Designing a Minibinder for a Streptomyces Pvc16 Protein

An exposed strand needs partners for its backbone hydrogen bonds, hydrophobic side chains need cover, and charged groups need water or a countercharge. This site on the Pvc16 N-terminal domain-containing protein from Streptomyces presents all three demands to a 64-residue minibinder.

Target sequence: MSVVHRVDETLKEGLLRGPLRAANAQVLFETPDSDWAARRSGPCVNVFLYGIEEDSSRTQSGGVSVVDEQGAVVGYGTPPRFFRLLYLVSVWAQSVQDEHRMLGTLLEWCVRTEELTVTGVPGRGDPGARLSLGLRETPPGAESAASRLWTSLGTPARPVLDLVVTVPLGRPTQDTGPAPAKGLALRALQLPDTAQRSGDPATTPPMSEPAQPVRRRSIQEMA

Starting binder: SEEEVEEVLNYAKEFMDFLLEELGLHNGVWLVEATQDYADGRSIVATVYKDKDGKYEADWEEYN

Predicted structure:
């Protein structure tokens, strides 16, 4: 019962009950490479998770007070961390008119729906799991995530929504600890199948634009 | 320092393990990047890649 699985199910339910309630379309969570695209025959909305980033702008520095039933401070916990799940949302139907109709409805839903609530399984206590939804903007002059992804996937480009889902993760702790590391940013990107055969992270484009490096080490195996 | 590089590499490895174990992302191949900025203006960027056989490979760069 991973967080991503629960997010995917929450998105699927939200889509089917909202913008797709009158549509006869499937919701899929697959890699939309060219082979997959060539096999599309029925209407679907594909929700492809292509990246994960930590959103450090929402993370509190220092500890979060843990209090007893009398309100006395008994310790400090680590504040929750926020992660942005990056989805490429594409529409596949037999006519461009149907695709554009569905895409427009999805766009309106994404704009109007600021939050979704993930309902936890019984007995797990996930009452504060609110998903923030947003559309990712491409900075002026930068290449869009869609452009890079369609190129690496080998699929002809098509209109998409670049959906960002922000999730709080972590739980309060009762023990006091050192402050979280300052200046740390964590990102992950999903690689296409061709890149995995190379096995060389140095051939993968940097996720941030680096300055001229002072020192570099070659690839090493980690246990 | 070498200790700083090891620490940033461990953050990247821990995030990769987090993706696999807590987020359940076993389908596909992921590249993880950990960037640590320091007060003196340096940055260490560590990248970790787990191939389809489950072997970890890593690289790092230091910037001024």
């Amino acid at each position: 019962m991973s967080v991503v699985h629960r997010v995917d199910e929450t998105l699927k339910e939200g889509l089917l009950r909202g913008p797709l309630r009158a549509a006869n379309a499937q919701v899929l969570f697959e890699t939309p490479d060219s082979d997959w695209a060539a096999r599309r025959s029925g209407p679907c909305v594909n929700v492809f998770l292509y990246g994960i980033e930590e959103d450090s702008s929402r993370t509190q520095s220092g500890g979060v007070s843990v209090v007893d039933e009398q309100g006395a401070v008994v310790g400090y916990g680590t504040p929750p961390r926020f992660f942005r799940l990056l989805y490429l949302v594409s529409v596949w139907a037999q006519s461009v008119q149907d695709e554009h109709r569905m895409l427009g409805t999805l766009l309106e839903w994404c704009v109007r729906t600021e939050e979704l609530t993930v309902t936890g399984v019984p007995g797990r206590g996930d009452p504060g799991a609110r998903l923030s939804l947003g559309l990712r903007e491409t900075p002026p002059g930068a290449e869009s995530a869609a452009s890079r992804l369609w190129t690496s996937l080998g699929t002809p480009a098509r209109p998409v929504l670049d959906l960002v889902v922000t999730v709080p993760l972590g739980r309060p702790t009762q023990d006091t600890g050192p402050a979280p590391a300052k200046g740390l940013a964590l990102r992950a990107l999903q690689l296409p199948d061709t890149a995995q055969r190379s096995g060389d992270p140095a051939t993968t484009p940097p996720m941030s634009e680096p300055a001229q490096p002072v020192r570099r080490r070659s690839i090493q195996e980690m246990a | 320092s070498e200790e700083e590089v090891e620490e940033v590499l461990n953050y990247a490895k821990e995030f990769m393990d987090f993706l696999l174990e807590e987020l359940g992302l076993h389908n596909g191949v992921w590249l993880v990047e950990a960037t640590q900025d320091y007060a003196d203006g340096r940055s260490i960027v560590a990248t970790v890649y787990k191939d389809k056989d489950g072997k970890y490979e890593a690289d790092w760069e230091e910037y001024n």

Initially, binder residues 29 to 37 pair backbone to backbone with the target stretch from G183 to L191. The binder's helix covers hydrophobic residues including target I52, F83 and L169, while its third strand lies along the target's C-terminal region.

All structures and outcomes here are model predictions, untested by experiment. Each trial makes one or more swaps in the parent sequence, meaning the best binder so far, and is judged against it.

Trial 1. Problem: What does T35->W do in the binder's first strand? Solution: Predicted binding is essentially unchanged, so the parent sequence stays. Tryptophan keeps threonine's backbone hydrogen bond to target A185 and adds contact with target S208. The backbone pairing may matter more here than the side chain.

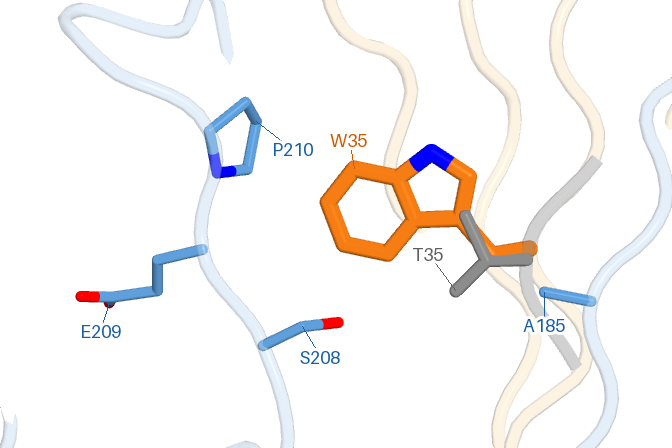
T35->W near target A185 and S208, with the old side chain gray, the new one orange and target residues blue. Each close-up shows one of several predicted models, with close polar atoms joined by dashes; the text goes by what most predictions agree on, which may be fewer bonds.

Trial 2. Problem: How does E33->D, in the same strand, fare? Solution: It is predicted to weaken binding and is dropped. Glutamate meets target R187 through both a backbone hydrogen bond and a salt bridge. The aspartate variant cannot be placed reliably. Its charge is the same, but a side chain one carbon shorter may reach the arginine poorly or suit the strand less well.

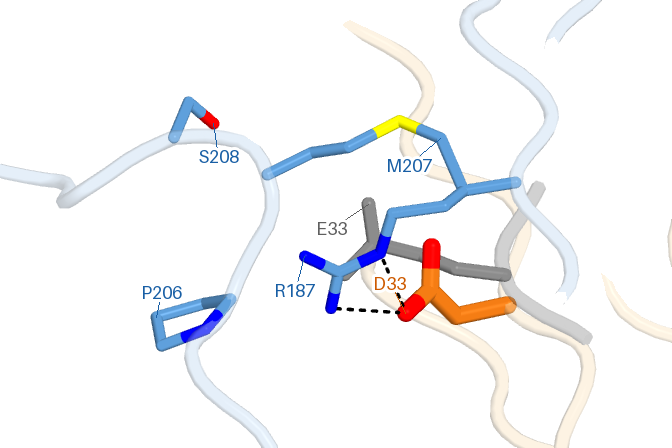
E33->D beside target R187, P206, M207 and S208.

Trial 3. Problem: What follows from L9->I in the helix? Solution: Expected affinity holds steady, and L9 is retained. Leucine grazes target M222, and isoleucine grazes target I219. Contacts rearrange elsewhere, including a new backbone bond from binder A58 to target I219, without net benefit.

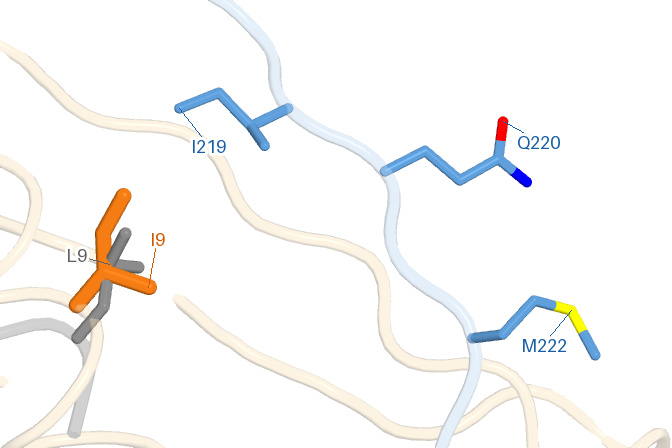
L9->I with target I219, Q220 and M222.

Trial 4. Problem: What happens with G28->L, in the loop before the first strand? Solution: The swap is expected to reduce affinity sharply and is discarded. Glycine only brushes target Q190, yet with leucine the model finds no dependable arrangement. The loop may need backbone angles that favor glycine, or may lack room for a side chain.

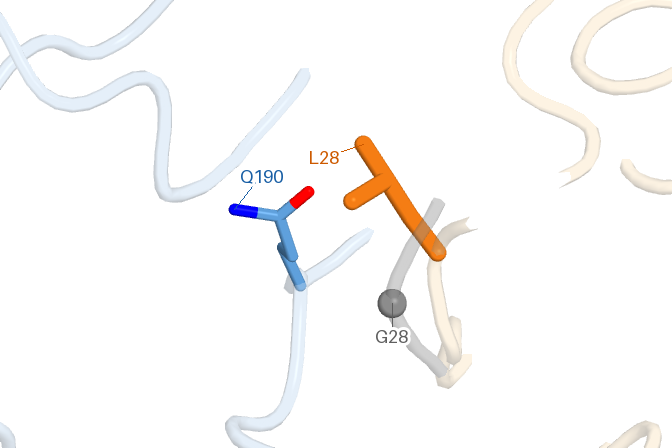
G28->L next to target Q190.

Trial 5. Problem: How does the third strand respond to E61->D? Solution: Binding is predicted to stay about level, leaving the parent sequence unchanged. Glutamate has only glancing contact with target R215, whereas aspartate rests against target P213 and forms a salt bridge with target R216. Binder A58 and D59 also gain hydrogen bonds. These added contacts do not explain the flat result.

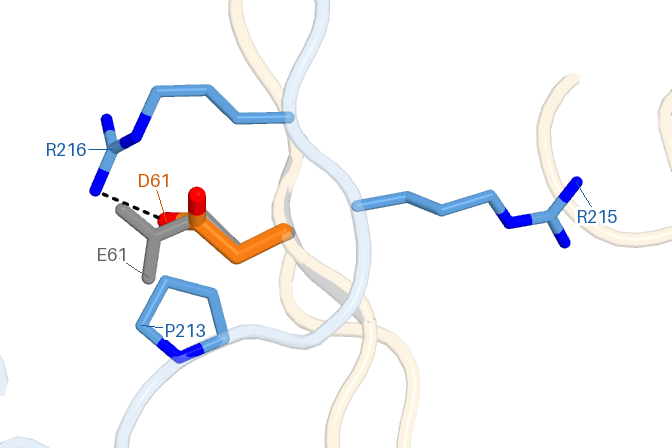
E61->D among target P213, R215 and R216.

Trial 6. Problem: What is the effect of F18->Y in the helix? Solution: Tyrosine is predicted to weaken binding and is not adopted. Phenylalanine lies against target F83 and L169, while the variant's placement is uncertain. One possibility is that the ring holds its new hydroxyl near hydrophobic groups, without a suitable polar partner.

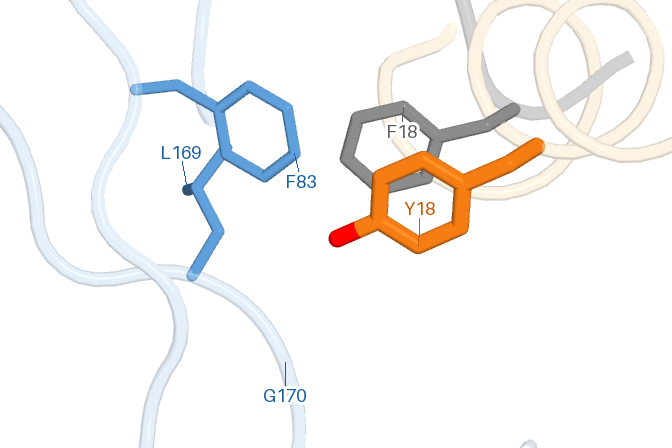
F18->Y beside target F83, L169 and G170.

Trial 7. Problem: What comes of L23->F + Y56->I, in the helix and third strand respectively? Solution: The pair is predicted to strengthen binding, and both swaps enter the parent sequence. Leucine's side chain touched target V3 and V4; phenylalanine also reaches target I52, F83, L85 and L169. Position 56 gives up its packing against target M222 and merely skims target E221. Fuller coverage of the hydrophobic patch is a plausible cause, but this trial cannot separate the two swaps.

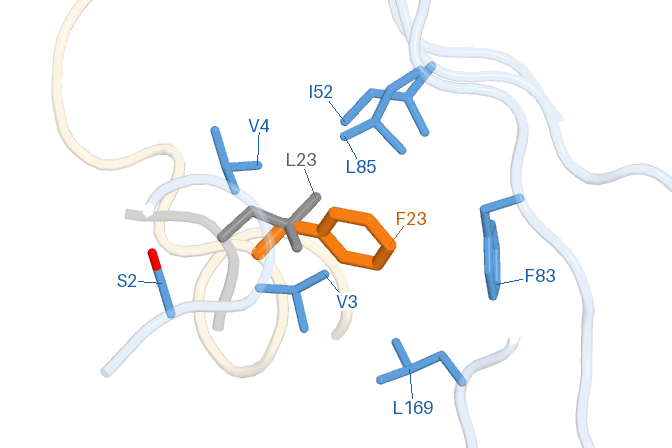
L23->F among target V3, V4, I52, F83, L85 and L169.

Trial 8. Problem: What does A58->P do in the third strand? Solution: Proline is expected to enhance affinity and is carried forward. Alanine lightly touched target S218, I219 and E221, and proline is similarly marginal against target R197 and I219. Binder E62 even loses its backbone bond to target V214. The contacts do not explain the gain, though proline might restrict the backbone to a useful shape.

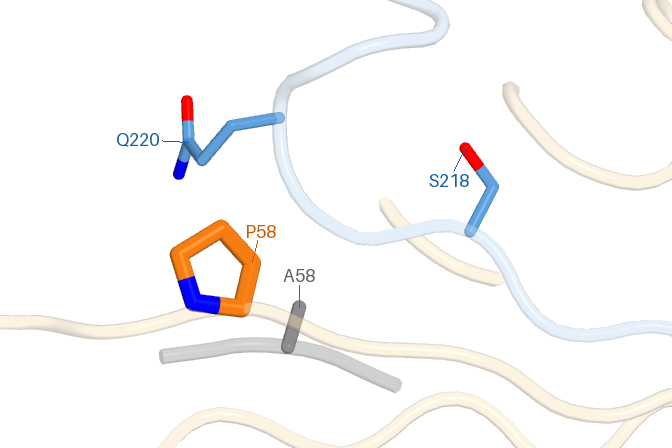
A58->P near target S218 and Q220.

Trial 9. Problem: How does the charge reversal E14->R in the helix fare? Solution: It is expected to reduce affinity, so E14 stays. Glutamate has no persistent partner on the target, while arginine reaches target P178. That contact may be outweighed by losing a negative charge near an arginine-rich site.

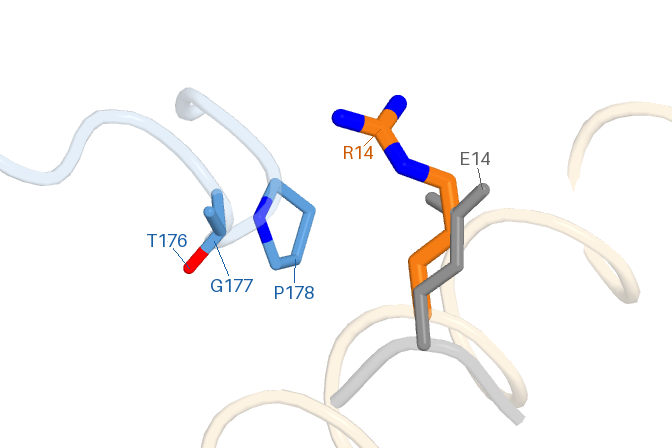
E14->R with target T176, G177 and P178.

Trial 10. Problem: What about E14->V at the same position? Solution: Valine is also predicted to weaken binding and is set aside. It too gains contact with target P178, while binder D59 stops packing against target R197. Two such different replacements suggest that glutamate helps indirectly, perhaps through long-range electrostatics or helix stability.

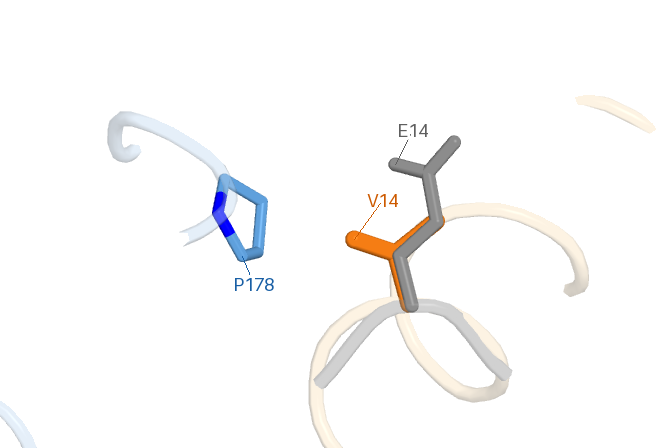
E14->V beside target P178.

Trial 11. Problem: What results from L31->F + Y49->R, in the first and second strands? Solution: Together they are expected to reduce affinity, and neither is kept. Position 31 preserves its backbone bond to target L189 and its contact with target L191, trading target M207 for R197 and T204. Binder Y49 lay against target L191 and R197 and hydrogen-bonded to the backbone of target A195, whereas arginine only skirts target residues 196 to 198. Salt bridges from binder E22 to target R171 and binder D59 to target R197 also disappear. These losses may explain the result, but neither swap can be blamed alone.

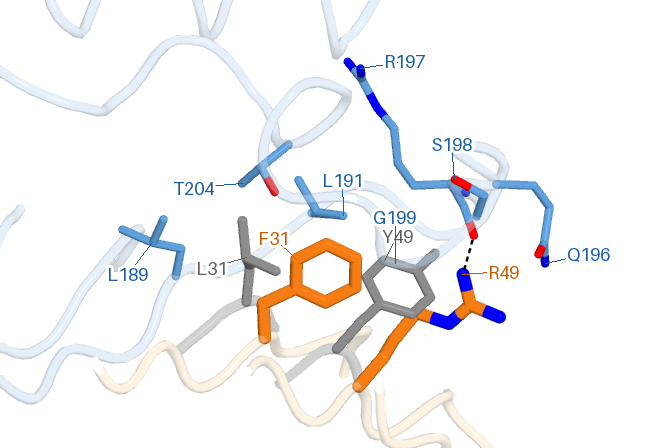
L31->F + Y49->R near target L189, L191, Q196, R197 and T204.

Trial 12. Problem: What does D59->E do in the third strand? Solution: No real change in affinity is predicted, and D59 remains. Aspartate packs against target R197 and forms a salt bridge with it; glutamate only grazes target P201 and I219. The bridge from binder E22 to target R171 also goes, suggesting that neither ion pair is essential.

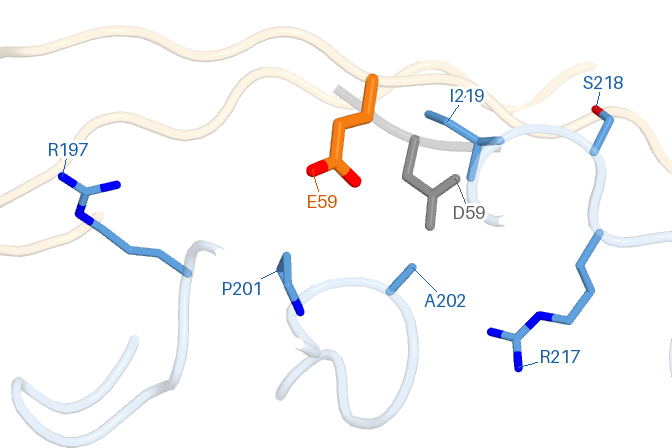
D59->E with target R197, P201, R217 and I219.

Trial 13. Problem: How does F23->I, at the end of the helix, compare? Solution: Binding is predicted to weaken, so phenylalanine stays. Isoleucine makes a backbone hydrogen bond to target S2, but of the ring's hydrophobic partners it retains only target V4. Binder E22 also loses its backbone bond to target V3. A smaller, branched side chain appears unable to span this patch.

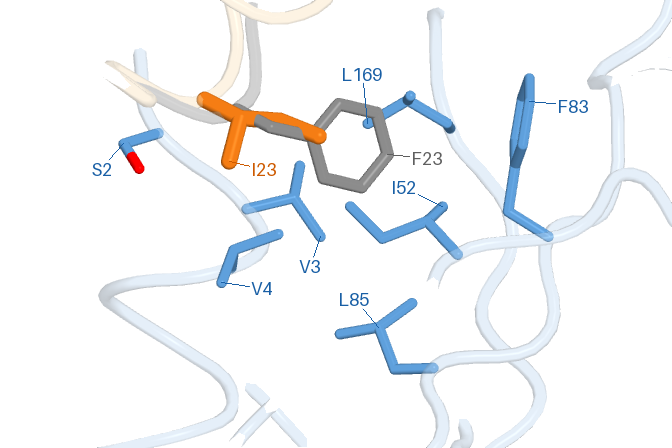
F23->I among target S2, V3, V4, I52, F83 and L169.

Trial 14. Problem: What happens when the loop receives the polar swap G28->Q? Solution: It is predicted to weaken binding greatly and is rejected. Glycine sits just within reach of target Q190 and D193, and the variant has no trustworthy placement. Since leucine behaved likewise, geometry is a likelier cause than polarity.

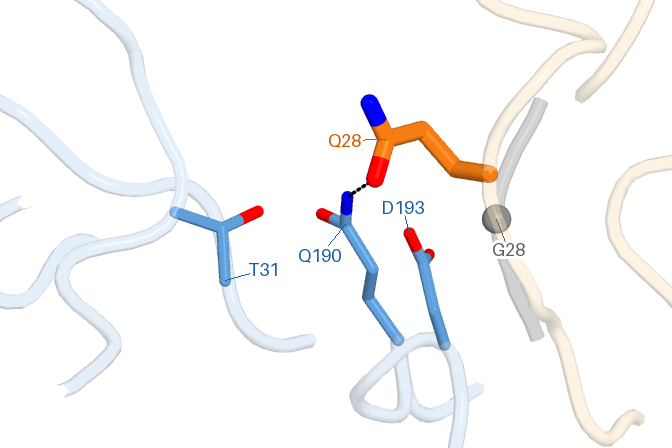
G28->Q near target T31, Q190 and D193.

Trial 15. Problem: What does F23->I + D59->W do across the helix and third strand? Solution: The combination is expected to reduce affinity severely, and the parent sequence stands. Isoleucine touches target V4 and L169 but leaves the rest of the ring's patch. Tryptophan loses aspartate's salt bridge to target R197 and finds only glancing contacts. F23->I alone cost less, so tryptophan probably adds a penalty in this pairing. Because glutamate lost the same bridge harmlessly, bulk or loss of charge may be responsible.

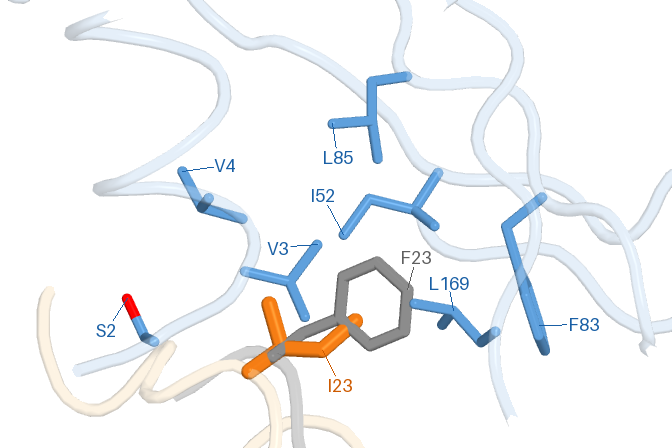
F23->I with target V3, V4, I52, F83, L85 and L169.

Trial 16. Problem: What is the effect of E62->K, late in the third strand? Solution: Lysine is predicted to weaken binding markedly and is dropped. Glutamate lightly touches target V214 and R215; lysine brushes only the former. The binder shifts, losing contacts from its E22 to target V3 and R171 and from its Y49 to target L191. Binder E4 also approaches the like-charged target E221, although binder R42 gains a salt bridge there. Repulsion from target R215, R216 and R217 could drive the shift.

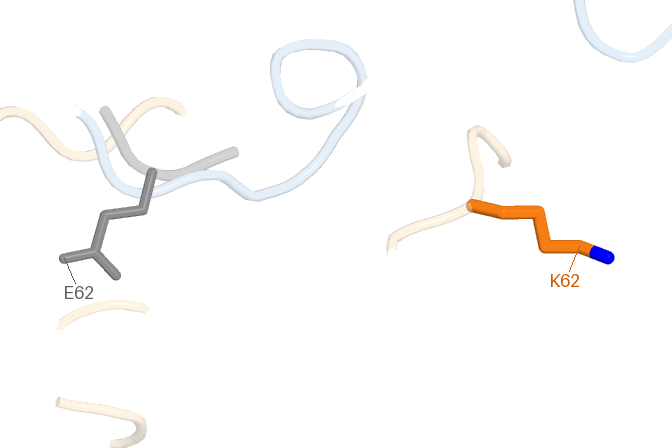
E62->K, with the old binder laid onto the new pose and no target residue close enough to draw.

Trial 17. Problem: What follows from F18->E in the helix? Solution: This swap is expected to enhance affinity substantially and joins the parent sequence. It exchanges packing against target F83 and L169 for a salt bridge with target R81. Nearby, binder L19 gains target A188, binder L25 trades target I52 for V4 and L49, and binder F23 loses target L85. A flexible, charged glutamate can apparently engage the arginine beside the hydrophobic patch in a way that neither phenylalanine nor tyrosine can.

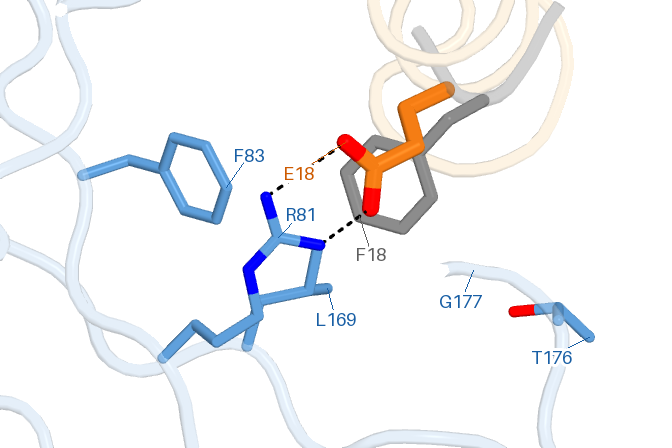
F18->E near target R81, F83 and L169.

Trial 18. Problem: How does W30->S, at the start of the first strand, fare? Solution: Serine is predicted to weaken binding drastically, so W30 is retained. Tryptophan spans two target strands, touching L49, Y50 and G51 on one and A188, L189 and Q190 on the other. The variant cannot be positioned with confidence, probably because a small polar side chain leaves that broad surface uncovered.

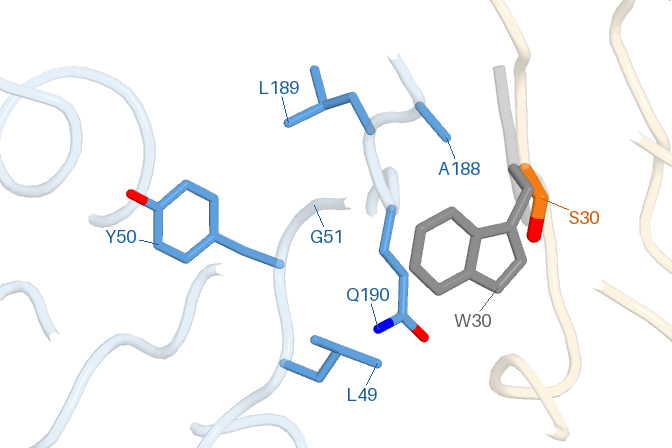
W30->S, laid onto the earlier design's pose, with target L49, Y50, G51, A188, L189 and Q190.

The best design carries F18->E + L23->F + Y56->I + A58->P and is predicted to bind far more strongly than the starting binder.

Final binder: SEEEVEEVLNYAKEFMDELLEEFGLHNGVWLVEATQDYADGRSIVATVYKDKDGKIEPDWEEYN

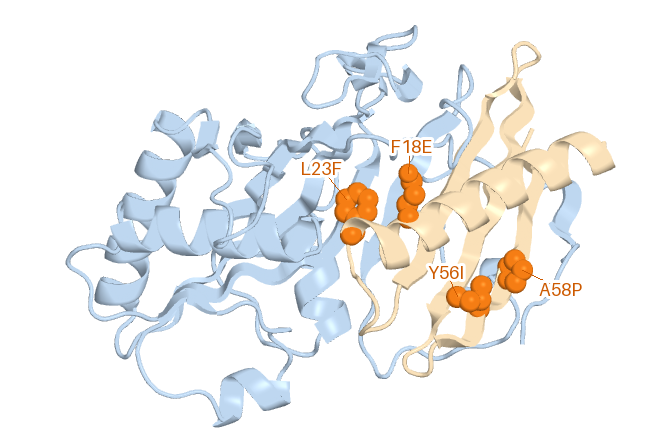
The whole final complex, with the target pale blue, the binder pale orange and side chains that differ from the start as orange spheres.

The predictions favor a binder whose residues 29 to 37 pair with the target backbone from G183 to L191, supported by large aromatic side chains. Binder W30 spans two target strands, and binder F23 covers the patch around target V4, I52 and F83. Binder Y11, F15, L19 and L25 supply further packing, though they were never varied. On the binder, the models also prefer glutamate at 18 to meet target R81, glutamate at 14 and 33, glycine at 28 and proline at 58, with L31 and Y49 kept together against target L191.

They disfavor shrinking binder positions 23, 30 or 33, adding a side chain at 28, or placing tyrosine at 18, arginine or valine at 14, lysine at 62 and probably tryptophan at 59. Binder positions 9, 35 and 61 tolerate the swaps tried, as 59 tolerates glutamate, but extra contacts alone do not ensure higher predicted affinity.